The target is the double-stranded RNA-binding domain (DRBM) of ribonuclease 3 from Dehalococcoides mccartyi, and the binder is a 125-residue nanobody. Every structure and outcome here is a computational prediction, judged at the interface, and none has been measured.

Target sequence: DYKSRLQELIQAQLQLTPRYRITNFSGPEHNRLFIAEVYAEDRVFAEGSGRSKKEAETNAAKVALQQFEN

Starting nanobody: EVQLVESGGGLVQPGGSLRLSCAASGVTEDFFVVGWFRQAPGKGREFVATHLSGRRSSRTNYADSVKGRFTISRDNAGNSVYLQMNSLRAEDTAVYYCLFVSTSRRRRGTIYQYWGQGTQVTVSS

Numbering runs sequentially along each chain, with no antibody scheme. The target's site spans a helix end and loop at A12 to L16, a loop and strand at E41 to A46, neighbouring strand residues R21 and E37, and helical Q67 and F68. Each mutant is built on the best design so far and compared with it.

What does V33F do in CDR1? The mutant scores about level with the start. Valine rests on the target's L16, whereas phenylalanine lies against L14, and new hydrogen bonds to the target's Q15 appear elsewhere. The rearrangement brings no net gain, so the swap is set aside.

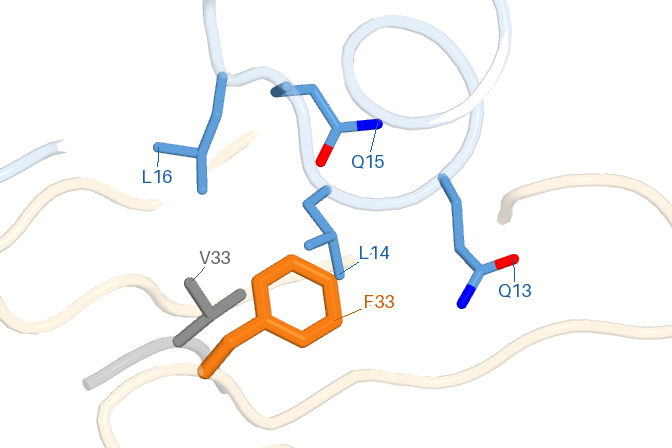
V33F near target Q13, L14, Q15 and L16, with the old side chain gray, the new one orange and the target's residues blue. Throughout, dashed lines are the polar contacts of just the one model drawn; a bond that most other predictions lack is treated as absent in the text.

How about S53T+I111V, in CDR2 and CDR3? This pair is predicted to bind better and becomes the best design so far. Position 53 keeps its backbone hydrogen bond to the target's R43. Valine, like isoleucine, sits against the target's F45 and F68 and bonds to Q67 through the backbone. These unchanged contacts don't explain the gain or show which swap supplies it.

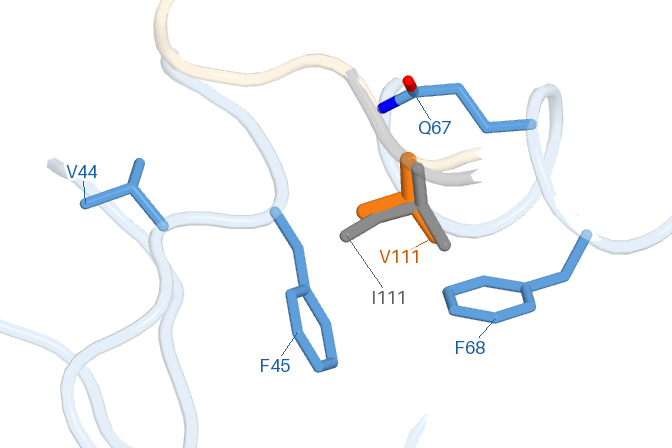
I111V beside target V44, F45, Q67 and F68.

What happens with G54Q+Q113L? It scores below the best design so far, and no reliable binding pose emerges. In CDR3, Q113 hydrogen-bonds to the target's Q13 and the backbone of F68, which a leucine side chain cannot do. In CDR2, G54 skims the target's E41 and R43, where glutamine may lack room. Either swap could be responsible.

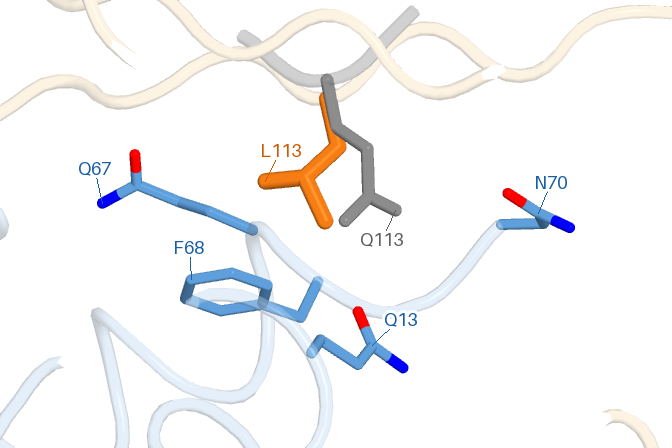
Q113L with target Q13, Q67, F68 and N70.

And R108F, in CDR3? Predicted binding is worse. Arginine forms a salt bridge with the target's E37 and leans on V44, though it also comes near the like-charged R21. Phenylalanine touches the target's E37, V44 and E47 but offers those acids no charge. The salt bridge seems worth the nearby repulsion.

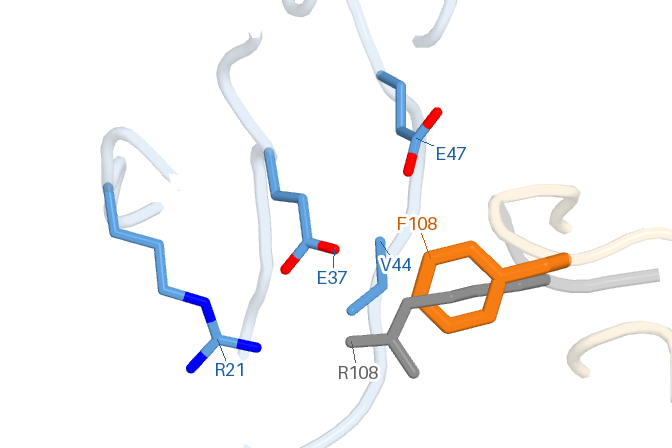
R108F among target R21, E37, V44 and E47.

Where does F32W+V111I land? It scores below the best design so far. In CDR1, tryptophan keeps phenylalanine's contacts with the target's R43 and F45 and adds L16, while the restored isoleucine has the same partners as valine. However, the binder's T53 loses its backbone bond to R43, and its V101 leaves the target's L14. The larger side chains may nudge neighbouring loops out of place.

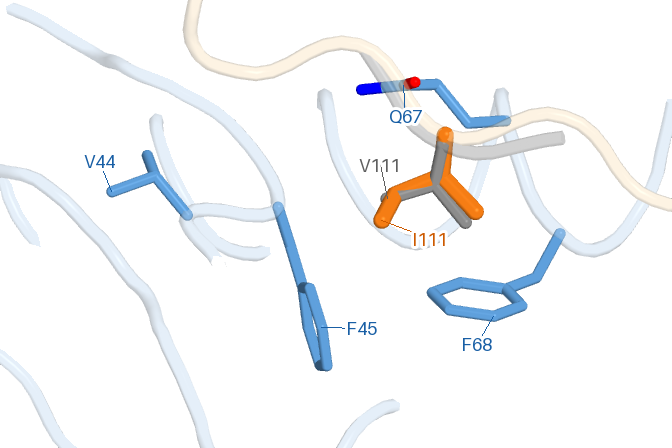
V111I next to target V44, F45, Q67 and F68.

What comes of L52V+L99T? The predicted binding hardly changes, and neither swap is kept. At 52, in CDR2, valine touches the target's L16 and E41 just as leucine does. At 99, in CDR3, leucine only grazes the target's Q13 and L14, and threonine makes no lasting contact. Neither leucine appears essential here.

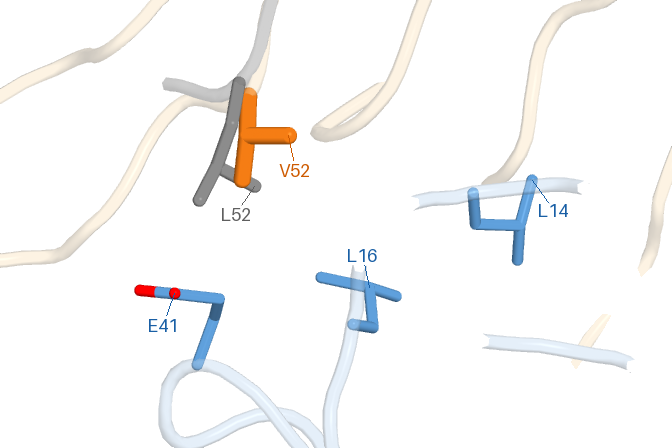
L52V with target L14, L16 and E41.

How does F32W+G109V fare? This mutant is predicted to bind worse, and its placement is uncertain. G109, in CDR3, lies lightly against the target's V44, F45, A46 and Q67, where a branched side chain might not fit. The binder's F32 also grows over the target's R43 and F45, so the two effects can't be separated.

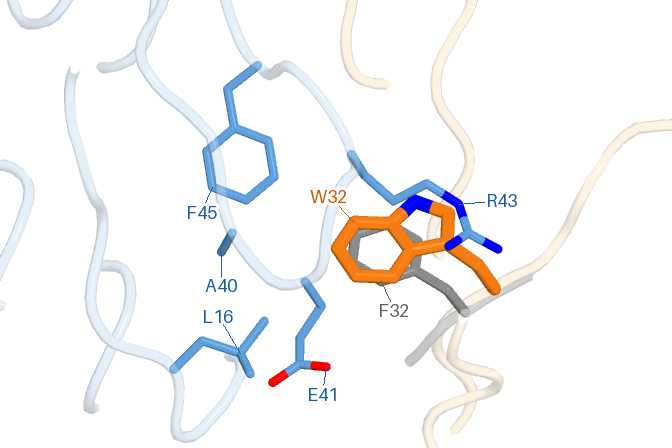
F32W near target L16, A40, E41, R43 and F45.

What about R55V+V111T? It scores far below the best design so far, without a trustworthy pose. Valine cannot reproduce the salt bridge from R55, in CDR2, to the target's D42. Threonine matches V111 in shape but brings a hydroxyl to the spot facing the target's F45 and F68 rings. Both are plausible costs.

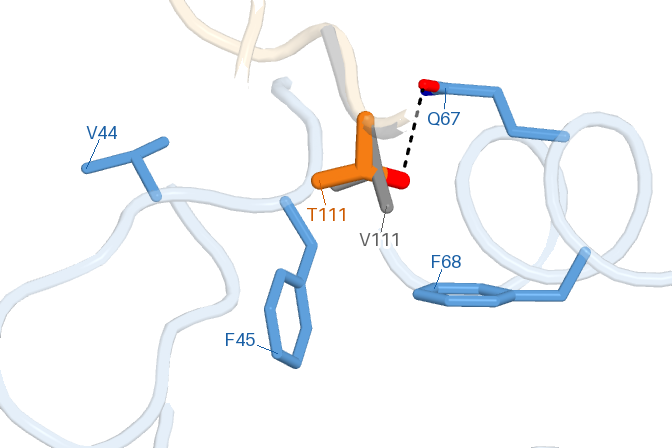
V111T alongside target V44, F45, Q67 and F68.

What is the effect of T103D, in CDR3? Binding is predicted to be worse. Threonine rests against the target's R43, so an acid might seem a natural partner, yet the mutant finds no dependable pose. R43 already pairs with the binder's D30 in the starting design, and another negative charge nearby may be less useful than threonine's packing.

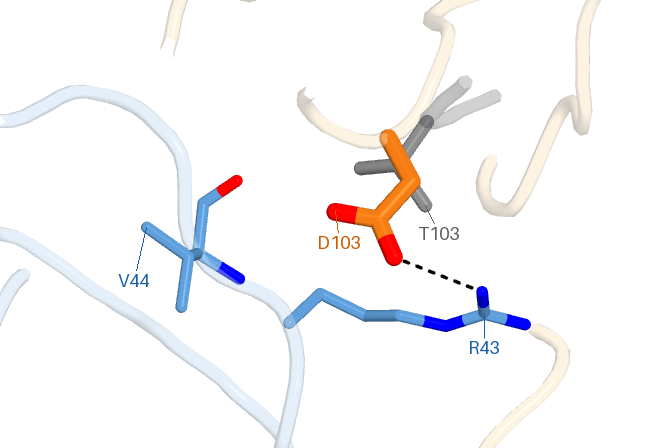
T103D beside target R43 and V44.

How does G109S compare? It scores below the best design so far. Serine presses on the target's V44, which glycine only brushes, but the binder's neighbouring R108 loses both V44 and its salt bridge to E37. Even a small side chain appears to reshape this part of CDR3.

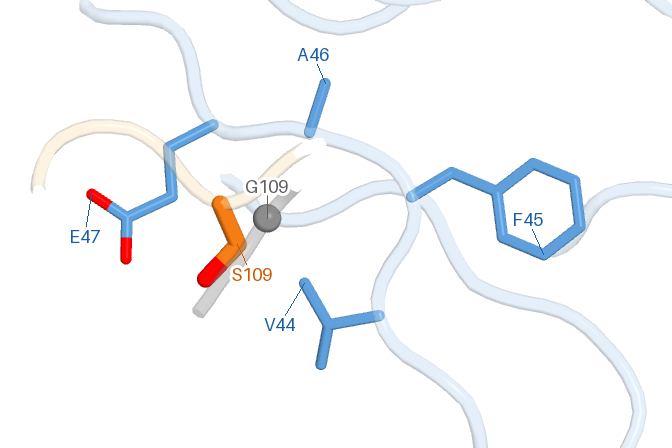
G109S with target V44, F45, A46 and E47.

And F32W+G109M? The pair is predicted to bind far worse, and no convincing complex forms. Methionine puts a long side chain where glycine skirts the target's V44 to A46, and tryptophan again enlarges the ring facing R43 and F45. Crowding is a reasonable guess, at either position or both.

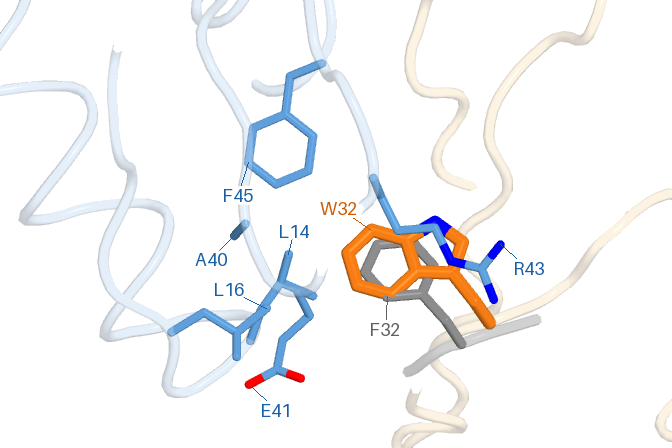
F32W among target L14, L16, A40, E41, R43 and F45.

What does V33Q+R55S do? It falls far below the best design so far, with no clear pose. Glutamine brings a polar group to where V33 lightly meets the target's L14 and L16, and serine gives up the salt bridge to D42. Both mutants lacking R55 fare badly, which suggests it matters, although each carries a second swap.

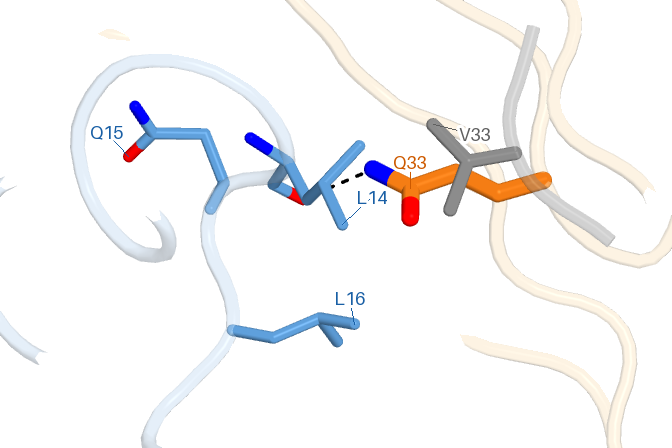
V33Q near target L14, Q15 and L16.

How does F32E+T110H turn out? Predicted binding is far worse, and the nanobody cannot be placed reliably. Glutamate could in principle pair with the target's R43, but it removes the ring that covers R43 and F45. In CDR3, histidine adds bulk where T110 just reaches the target's V44, F45 and Q67. The lost ring is a likely cause, though it isn't isolated.

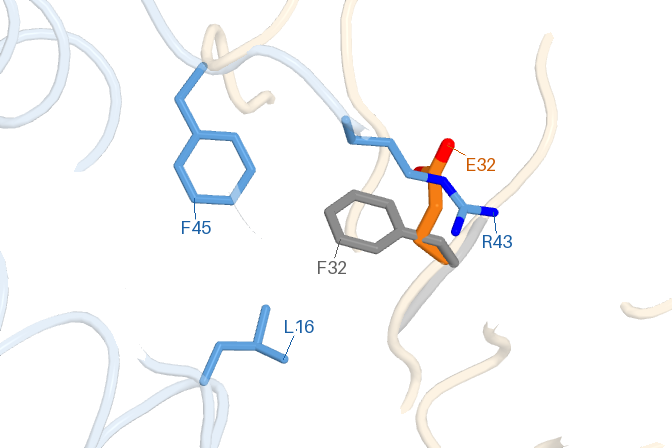
F32E laid onto the earlier design's pose, with target L16, R43 and F45.

What happens with G109R+V111D? This mutant scores far below the best design so far and has no credible pose. Arginine replaces the glycine that runs close to the target's strand, while aspartate puts a charge where valine meets the target's F45 and F68. Crowding and the cost of burying an acid could both contribute.

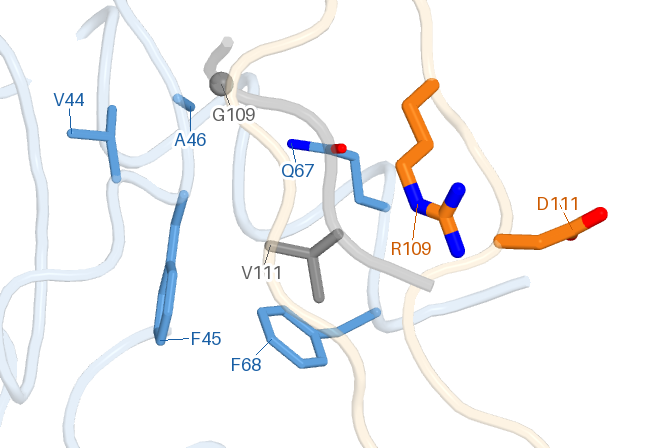
V111D and G109R laid onto the earlier design's pose, with target V44, F45, A46, Q67 and F68.

What about L52S? It is predicted to bind far better and takes over as the best design so far. Leucine simply lies against the target's L16 and E41, whereas serine leaves L16 and hydrogen-bonds to E41. The binder's F32 now touches E41 too, and its G54 adds a backbone bond there. The earlier mutant carrying valine at 52 shows no gain, so a small polar partner for this acid probably matters more than trimming alone.

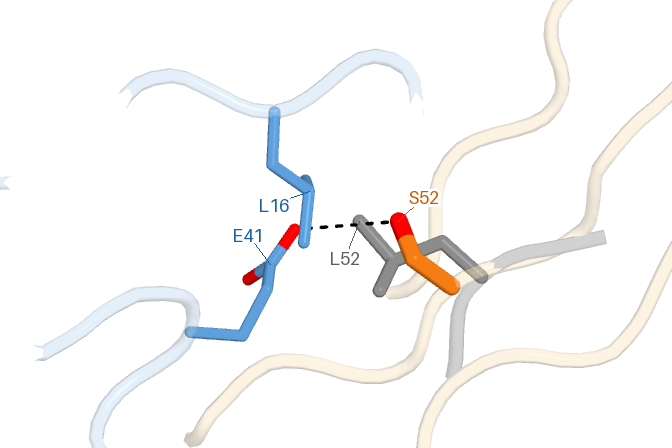
L52S beside target L16 and E41.

How does V101L+R108W fare? It scores far below the new best design, and its pose is unresolved. Tryptophan, like phenylalanine before it, cannot form R108's salt bridge to the target's E37. Leucine enlarges a CDR3 side chain that already meets the target's L14, which may add to the loss.

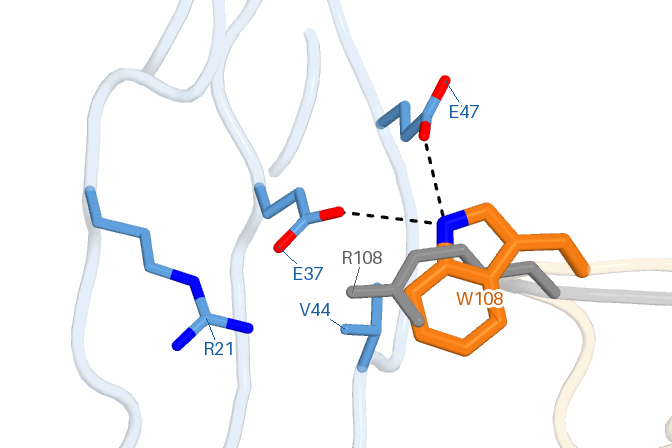
R108W with target R21, E37, V44 and E47.

And V33F+V34A, both in CDR1? The pair is predicted to bind better, and both swaps are kept. Phenylalanine, like valine, touches the target's L14, while position 34 has no stable target contact before or after. The binder's S52 and R59 gain contact with L16 and its L99 with Q13, although G54 loses its bond to E41. V33F alone makes no difference in the starting design, so the gain may depend on V34A, on the swaps adopted since, or on both.

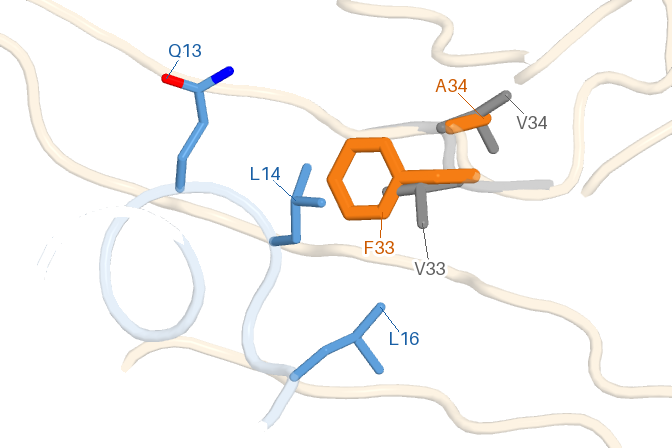
V33F and V34A near target Q13, L14 and L16.

The best design overall is therefore V33F+V34A+L52S+S53T+I111V. It is predicted to bind far better than the start, with a confidently modelled interface.

Final nanobody: EVQLVESGGGLVQPGGSLRLSCAASGVTEDFFFAGWFRQAPGKGREFVATHSTGRRSSRTNYADSVKGRFTISRDNAGNSVYLQMNSLRAEDTAVYYCLFVSTSRRRRGTVYQYWGQGTQVTVSS

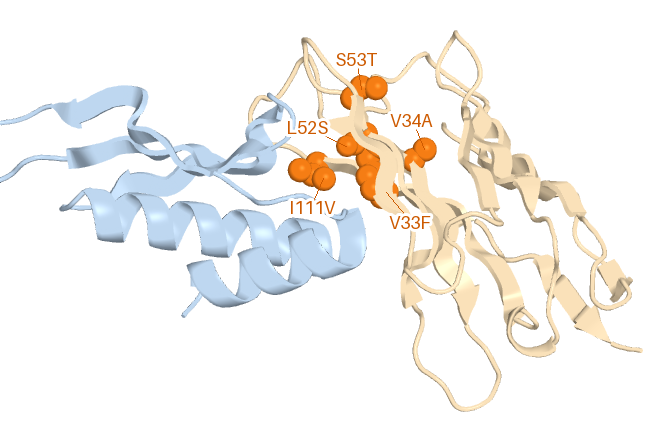
The final complex, with the target pale blue, the binder pale orange and the side chains that differ from the start as orange spheres.

So what does this target want? The predictions favor a small hydrogen-bonding residue at binder position 52, facing the target's E41, and arginine at 108 to pair with E37. Single swaps support both, as they do glycine at 109 and threonine over aspartate at 103.

Evidence from paired swaps is less direct. It favors phenylalanine at 32 over the target's R43 and F45, a compact hydrophobic residue at 111 against F45 and F68, arginine at 55 beside D42, and glutamine at 113 bonding to Q13 and the F68 backbone. The best design also sets phenylalanine at 33 against the target's L14, with alanine at 34 and threonine at 53.

The predictions argue against adding a side chain at 109, enlarging or charging 32, making 111 polar, and replacing the arginines that face the target's acids. Here, matching each patch's chemistry tends to score better than adding bulk.